Engineer: The target is thioredoxin: MANDINASDWEQKVMNSDKPVVVDFWHEQCVWCQRLNPVYEELSNEYDEASFLKLNGRAGPENMELSQKLGIMGTPTMKIFCQGREVGEIVGFRDKNNLKSEIDNLLGESEECLTQSSKV

The starting nanobody, numbered sequentially along the chain, is: QVQLQESGGGLVQPGGSLRLSCAASGSISSGYAMGWYRQAPGKQREPVAISYSNGYPNYAEPVKGRFTISRDNAQNKVYLQMNSLKPEDTAVYYCWLDSWSLTEPSWGQGTQVTVSS

Analyst: All structures and shifts in binding here are computed predictions, with no measurement to confirm them.

Engineer: Round 1 makes N54W+Y56F in CDR2. How does it do?

Analyst: It ranks far worse than the start. The binder's Asn54 rests against target Val91, while its Tyr56 lies along target Gly92 and Arg94 and hydrogen-bonds to the Phe93 backbone. Tryptophan adds bulk and phenylalanine lacks the hydroxyl. Either could matter, but the variant has no reliable pose to inspect.

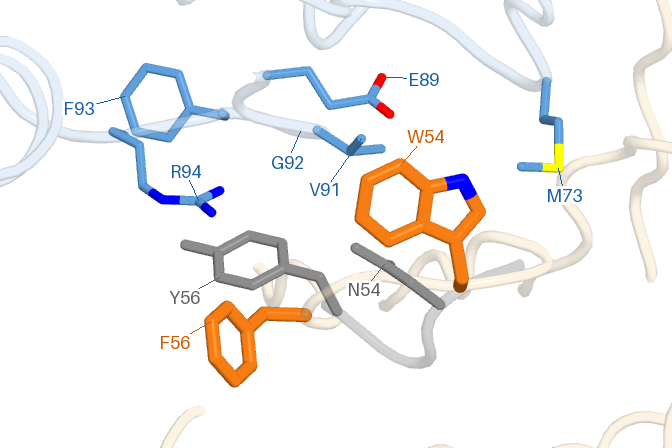
N54W+Y56F near target Val91, Gly92, Phe93 and Arg94, with old side chains gray, new ones orange and target residues blue. Only one of the repeated predictions is pictured each time, with dashes for its possible hydrogen bonds; a bond that most other predictions lack is treated as absent in the text.

Engineer: What about Y52F+Y59L?

Analyst: That scores far below the start, and its placement is uncertain. Binder Tyr52 covers target Gly74, Thr75, Val91 and Gly92, and hydrogen-bonds to the Thr75 backbone. Phenylalanine keeps the ring without a polar group, which may hurt, though binder Tyr59, grazing target Trp32 and Arg35, changes too.

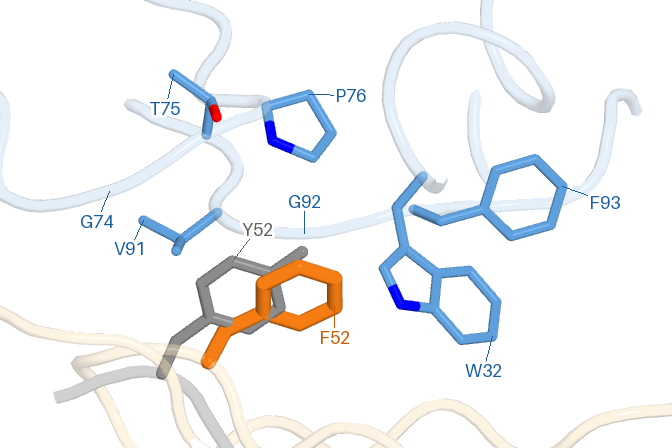
Y52F beside target Gly74, Thr75, Val91 and Gly92.

Engineer: And N58W+W100E, spanning CDR2 and CDR3?

Analyst: It underperforms badly in silico, with no dependable pose. Binder Asn58 meets target Trp32 and hydrogen-bonds to the Phe93 backbone, where tryptophan may be too large. Binder Trp100 fills a site lined by target His27, Gly57, Arg58, Gln68, Ile72, Met73 and Thr75. Burying a charged glutamate there would probably be costly.

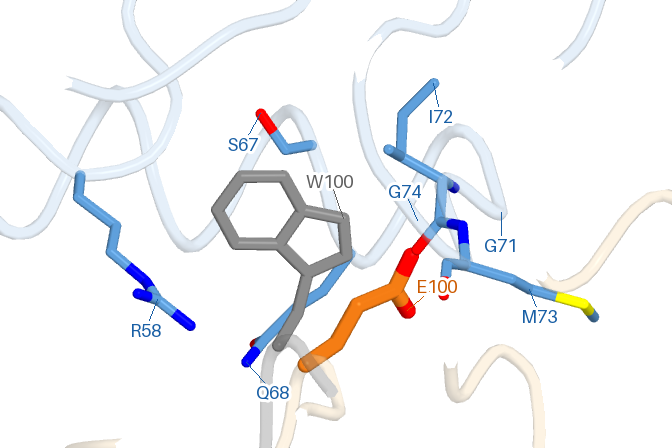
W100E, laid onto the earlier design's pose, near target Arg58, Gln68, Ile72 and Met73.

Engineer: Round 4 is Y52R+D98V.

Analyst: This pair is expected to reduce affinity sharply. Valine cannot keep the salt bridge from binder Asp98 to target Arg58, and arginine puts a long, charged chain where the binder's Tyr52 ring sat. No clear complex emerges, so the causes stay entangled.

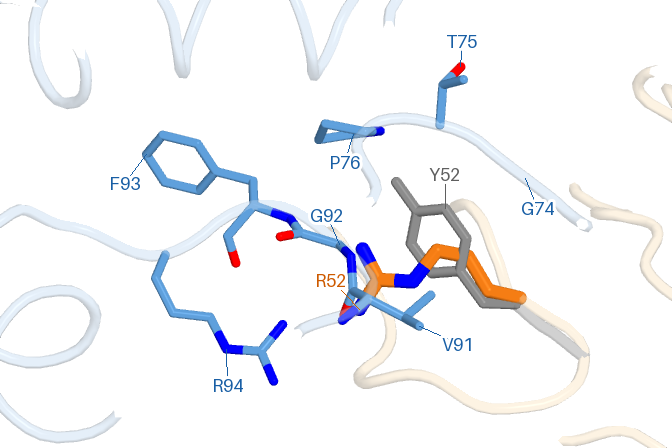
Y52R, overlaid on the earlier design's pose, near target Thr75, Val91 and Gly92.

Engineer: How does S101Q+E104P in CDR3 fare?

Analyst: It outperforms the start in silico and becomes the current lead. The contacts don't explain why. Binder Gln101 only brushes target Gln68, as serine did, position 104 has no lasting contact either way, and binder Trp100 loses its hydrogen bond to the target's Ile72 backbone. Proline might help by stiffening the loop.

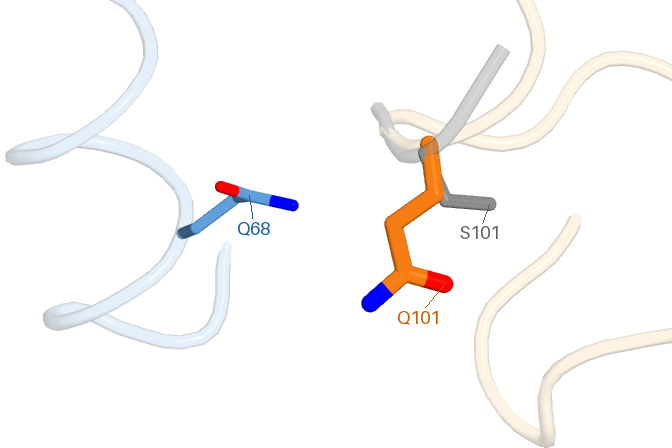
S101Q next to target Gln68.

Engineer: What does I50L+S53G do on that background?

Analyst: It ranks far worse than the current lead and cannot be placed with confidence. Binder Ile50 sits against target Trp32, and leucine branches differently, so it may fit that ring less well. Replacing binder Ser53, at the edge of target Met73, with glycine could also loosen CDR2.

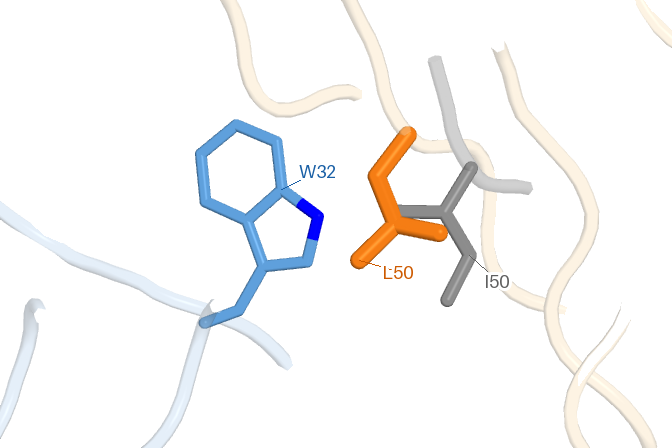
I50L against target Trp32.

Engineer: Round 7 brings Y32D in CDR1 with S99T in CDR3, so Y32D+S99T.

Analyst: The variant scores far below the current lead, without a settled pose. Binder Tyr32 only skims target Met73, and binder Ser99 only skims target Arg58. Such faint contacts don't account for the drop, which might instead reflect altered loop shapes.

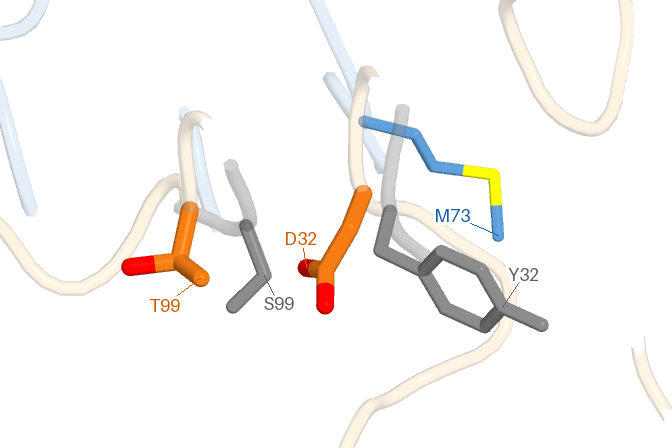
Y32D+S99T, shown with target Met73.

Engineer: And Y59V+L102I?

Analyst: It ranks worse. Binder Val59 still grazes target Trp32 but no longer reaches Arg35. The backbone of binder Ile102 gains a hydrogen bond to target Arg58, and binder Asp98 gains one to target His27. Extra hydrogen bonds evidently don't guarantee a better prediction, and the loss has no obvious cause.

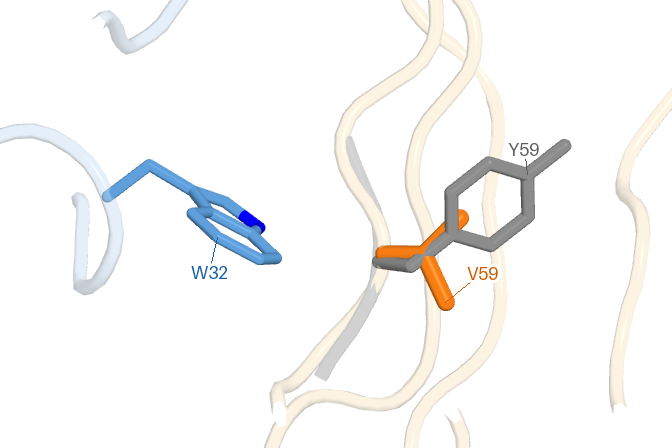
Y59V near target Trp32.

Engineer: What happens with Y52E+N58E?

Analyst: It is expected to reduce affinity greatly, and no trustworthy pose appears. Binder Tyr52 and Asn58 hydrogen-bond to the target backbone at Thr75 and Phe93, amid nonpolar Val91 and Trp32. Glutamates would have to shed water there, probably for little return.

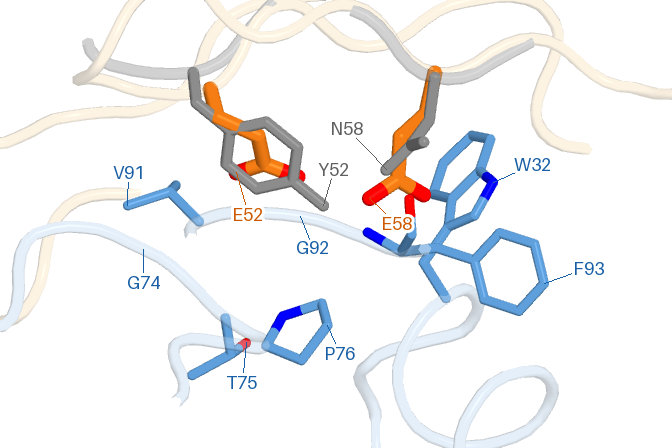
Y52E+N58E, placed on the earlier design's pose, near target Trp32, Thr75, Val91 and Phe93.

Engineer: Round 10 tries G31I+Y52E.

Analyst: This also scores far below the current lead, with its position unresolved. Glutamate at binder position 52 recurs, supporting the idea that charge suits the surface around target Thr75 and Val91 poorly. Still, binder Gly31, lightly touching target Met73, becomes bulky at the same time.

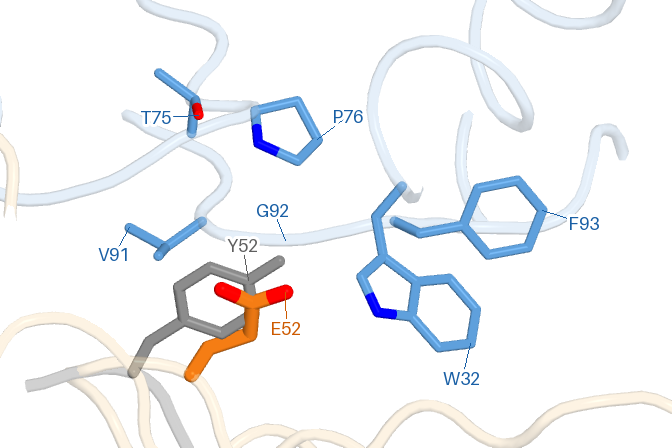
Y52E beside target Thr75, Val91 and Gly92.

Engineer: How about Y56H+N58E?

Analyst: It underperforms heavily in silico and yields no firm pose. In the current lead, binder Tyr56 hydrogen-bonds to target Arg94 and the Phe93 backbone. The shorter histidine may not reach, and glutamate lacks the amide donor that binder Asn58 can offer that backbone.

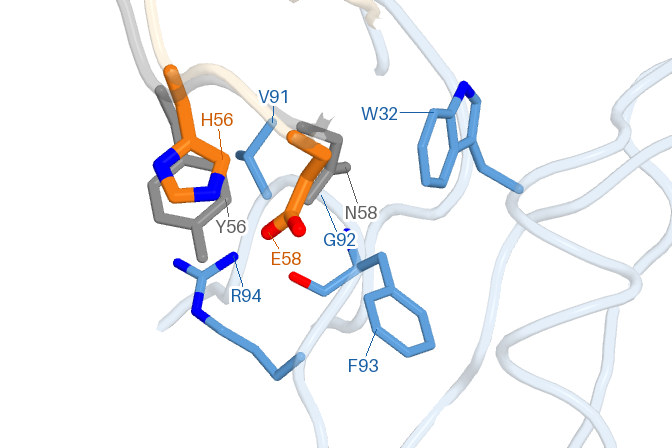
Y56H+N58E near target Trp32, Phe93 and Arg94.

Engineer: Next is Y52D+N58H.

Analyst: That ranks far worse, again without a credible pose. Aspartate brings charge to the binder position facing target Thr75 and Val91, while histidine puts a ring where binder Asn58 meets target Trp32 and Phe93. Either might disrupt the fit.

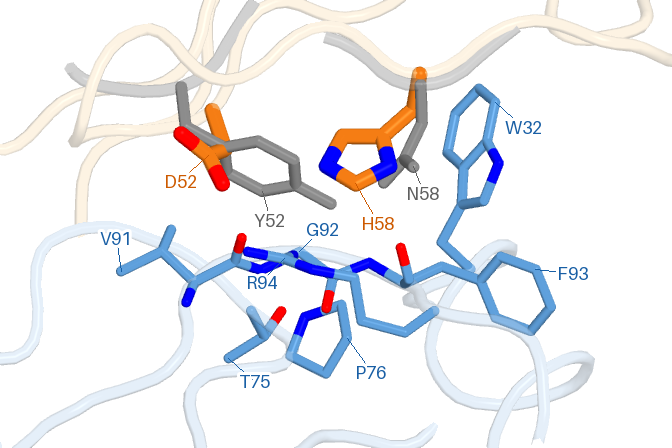
Y52D+N58H, superimposed on the earlier design's pose, near target Trp32, Thr75, Val91 and Phe93.

Engineer: What of Y56F+D98I?

Analyst: Affinity is expected to fall steeply, and the binder has no convincing placement. Both edits strip polar groups: the binder's Tyr56 hydroxyl near target Phe93 and Arg94, and its Asp98 carboxylate paired with target Arg58. Both plausibly matter, but this round cannot separate them.

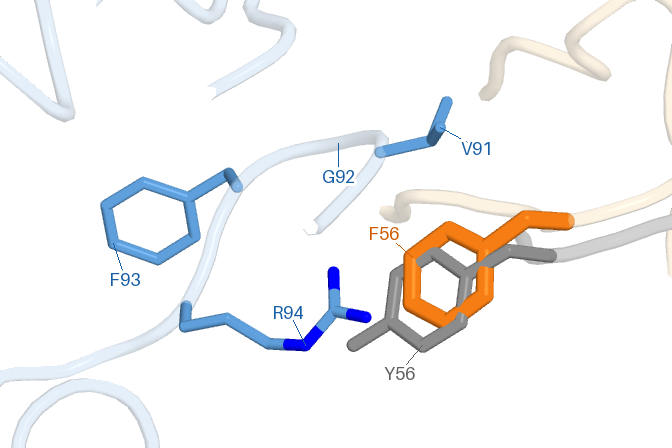
Y56F alongside target Gly92, Phe93 and Arg94.

Engineer: Round 14 makes S53T+N58R.

Analyst: It scores far below the current lead, with no usable pose. Threonine adds a methyl near target Met73, and arginine may be too long for the spot binder Asn58 occupies by target Trp32 and Phe93. Every replacement of that asparagine so far has fared poorly, though always alongside another edit.

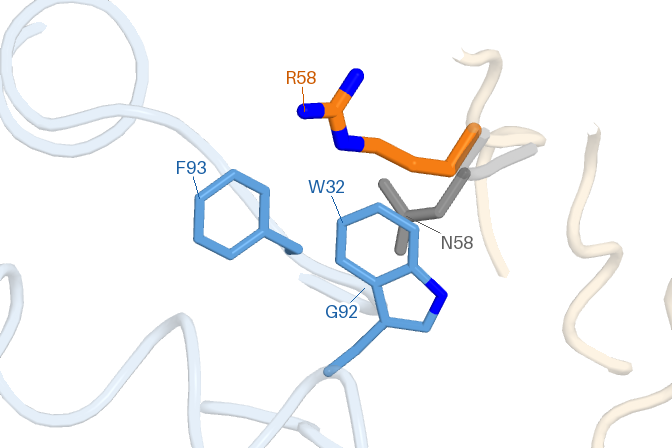
N58R near target Trp32, Gly92 and Phe93.

Engineer: And Y52W+T103I?

Analyst: It underperforms the current lead in silico. Binder Trp52 keeps target Val91 and Gly92 and reaches Trp32 and Pro76, but loses the Thr75 backbone bond. Binder Ile103 now leans on target Arg58. Meanwhile binder Tyr56 trades its bond to the target's Phe93 backbone for one to Asn98, and framework Pro47 leaves target Val31 for Arg35. The larger ring may be nudging the binder out of register.

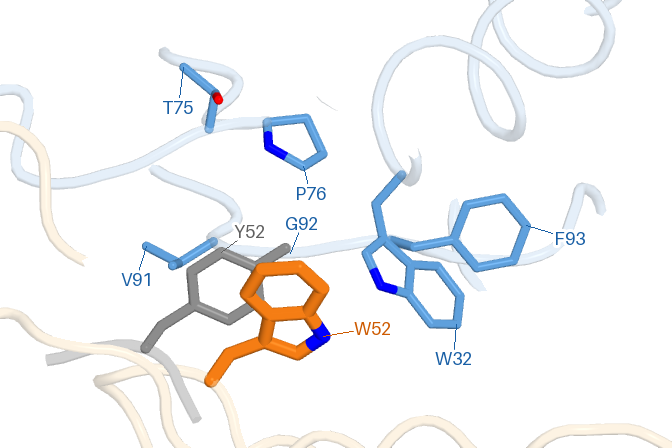
Y52W among target Trp32, Pro76, Val91 and Gly92.

Engineer: What does W100L+T103P give?

Analyst: It scores above the current lead and takes its place. Binder Leu100 keeps tryptophan's contacts with target His27, Gly57, Arg58, Ile72 and Thr75, gives up Ser67, and adds a backbone-to-backbone hydrogen bond with Met73. Binder Tyr37 now meets target Val31, and binder Asp98 hydrogen-bonds to target His27. The smaller hydrophobic side chain may let the loop settle closer. Binder Pro103 has no persistent contact but could contribute rigidity.

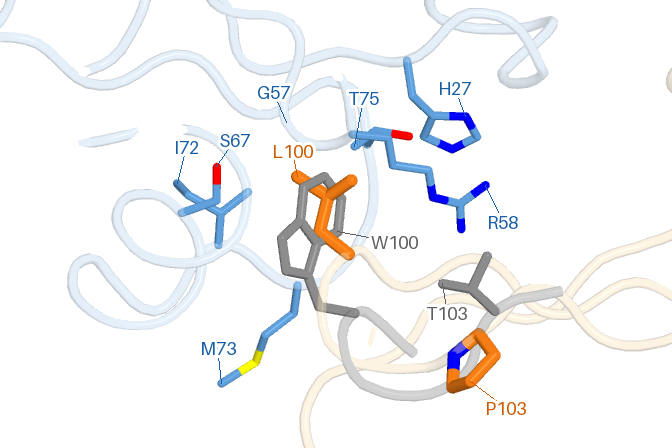
W100L+T103P near target His27, Gly57, Arg58, Ile72, Met73 and Thr75.

Engineer: Round 17 is G31K+L100D.

Analyst: It ranks far worse. Binder Lys31 reaches target Gly71 and Met73, but binder Asp100 gives up leucine's snug fit and the Met73 backbone bond, merely brushing target Met64, Gln68 and Ile72. Together with the earlier glutamate, this suggests the site disfavors acids despite target Arg58 nearby.

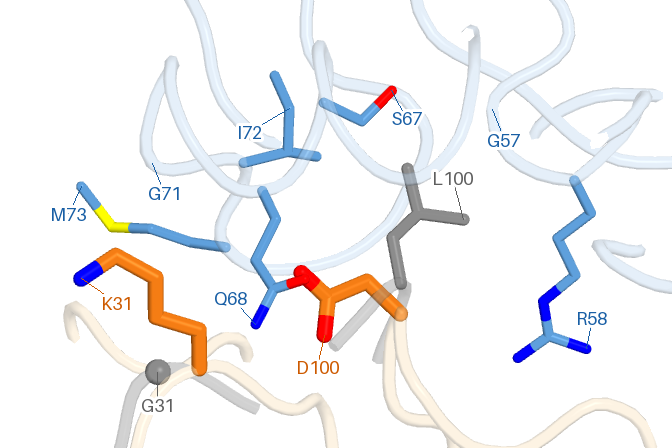
G31K+L100D near target Arg58, Gln68, Gly71, Ile72 and Met73.

Engineer: How does N54Y+L100V compare?

Analyst: It is expected to reduce affinity. Binder Tyr54 gains a hydrogen bond to target Glu89 and presses on Val91, but binder Tyr56 loses its bond to target Arg94. Binder Val100 keeps target Gly57, Arg58 and Ile72 while losing His27, Thr75 and the Met73 backbone bond, which binder Ala33 now makes instead. Valine may be too short to fill the site.

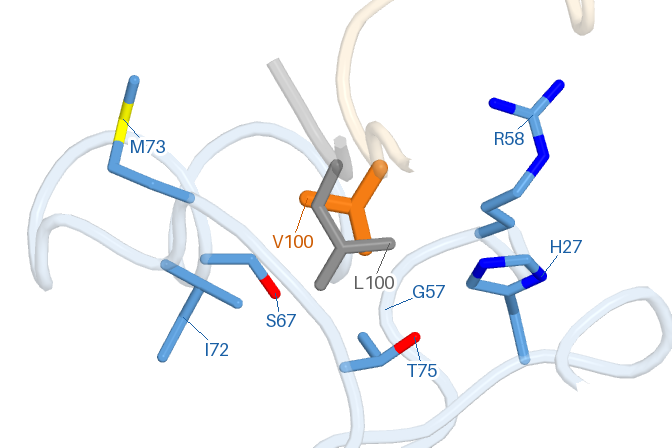
L100V near target His27, Gly57, Arg58, Ile72 and Thr75.

Engineer: And S30V+Y52N?

Analyst: It outperforms the current lead in silico and is carried forward. Binder Val30 loses serine's faint touch on target Met73. Binder Asn52 contacts only target Gly92, giving up tyrosine's broad coverage and Thr75 backbone bond, so neither is indispensable. Binder Asn54 closes on target Val91, and the backbone of binder Leu102 bonds to target Arg58. A small, neutral, polar residue may let its neighbors seat better, though neither edit is tested alone.

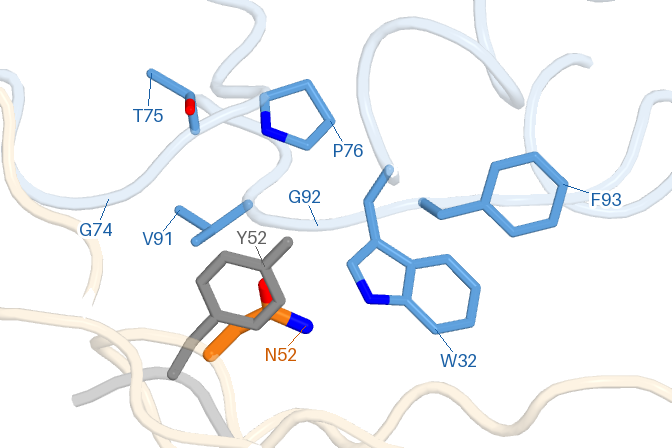
Y52N near target Gly74, Thr75, Val91 and Gly92.

Engineer: Which design comes out best overall?

Analyst: That one, carrying S30V+Y52N+W100L+S101Q+T103P+E104P. It ranks far better than the start, and its interface is predicted with confidence: QVQLQESGGGLVQPGGSLRLSCAASGSISVGYAMGWYRQAPGKQREPVAISNSNGYPNYAEPVKGRFTISRDNAQNKVYLQMNSLKPEDTAVYYCWLDSLQLPPPSWGQGTQVTVSS

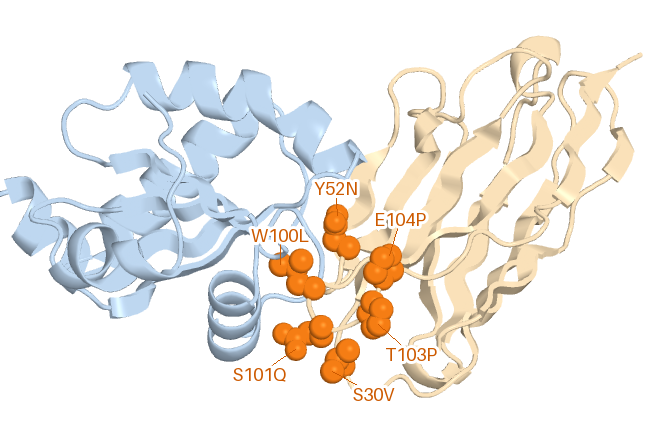
The final complex, with the target pale blue, the binder pale orange and side chains that differ from the start as orange spheres.

Engineer: So what does this target want from a binder?

Analyst: The predictions favor a medium-sized hydrophobic residue, leucine, at binder position 100, nestled among target His27, Gly57, Arg58, Ile72 and Thr75, with its backbone bonded to Met73. Polar contacts surround it in the final model. Binder Asp98 hydrogen-bonds to target His27 and Thr75, binder Gln101 to the target's Ile72 backbone, and the binder backbone at 99 and 102 to target Arg58. Prolines at binder positions 103 and 104 may steady this loop.

Elsewhere they favor nonpolar cover for target Val31 and Trp32 from binder Tyr37, Pro47 and Ile50. In CDR2 they favor keeping Asn58 against the target's Phe93 backbone and Tyr56 against its Arg94, with a neutral residue capable of hydrogen bonding, such as asparagine, at 52.

They disfavor charge at binder position 52, acids or the shorter valine at 100, larger or charged residues at 58, and loss of the polar groups at 56 and 98. Since every edit comes paired with another, these preferences remain inferences.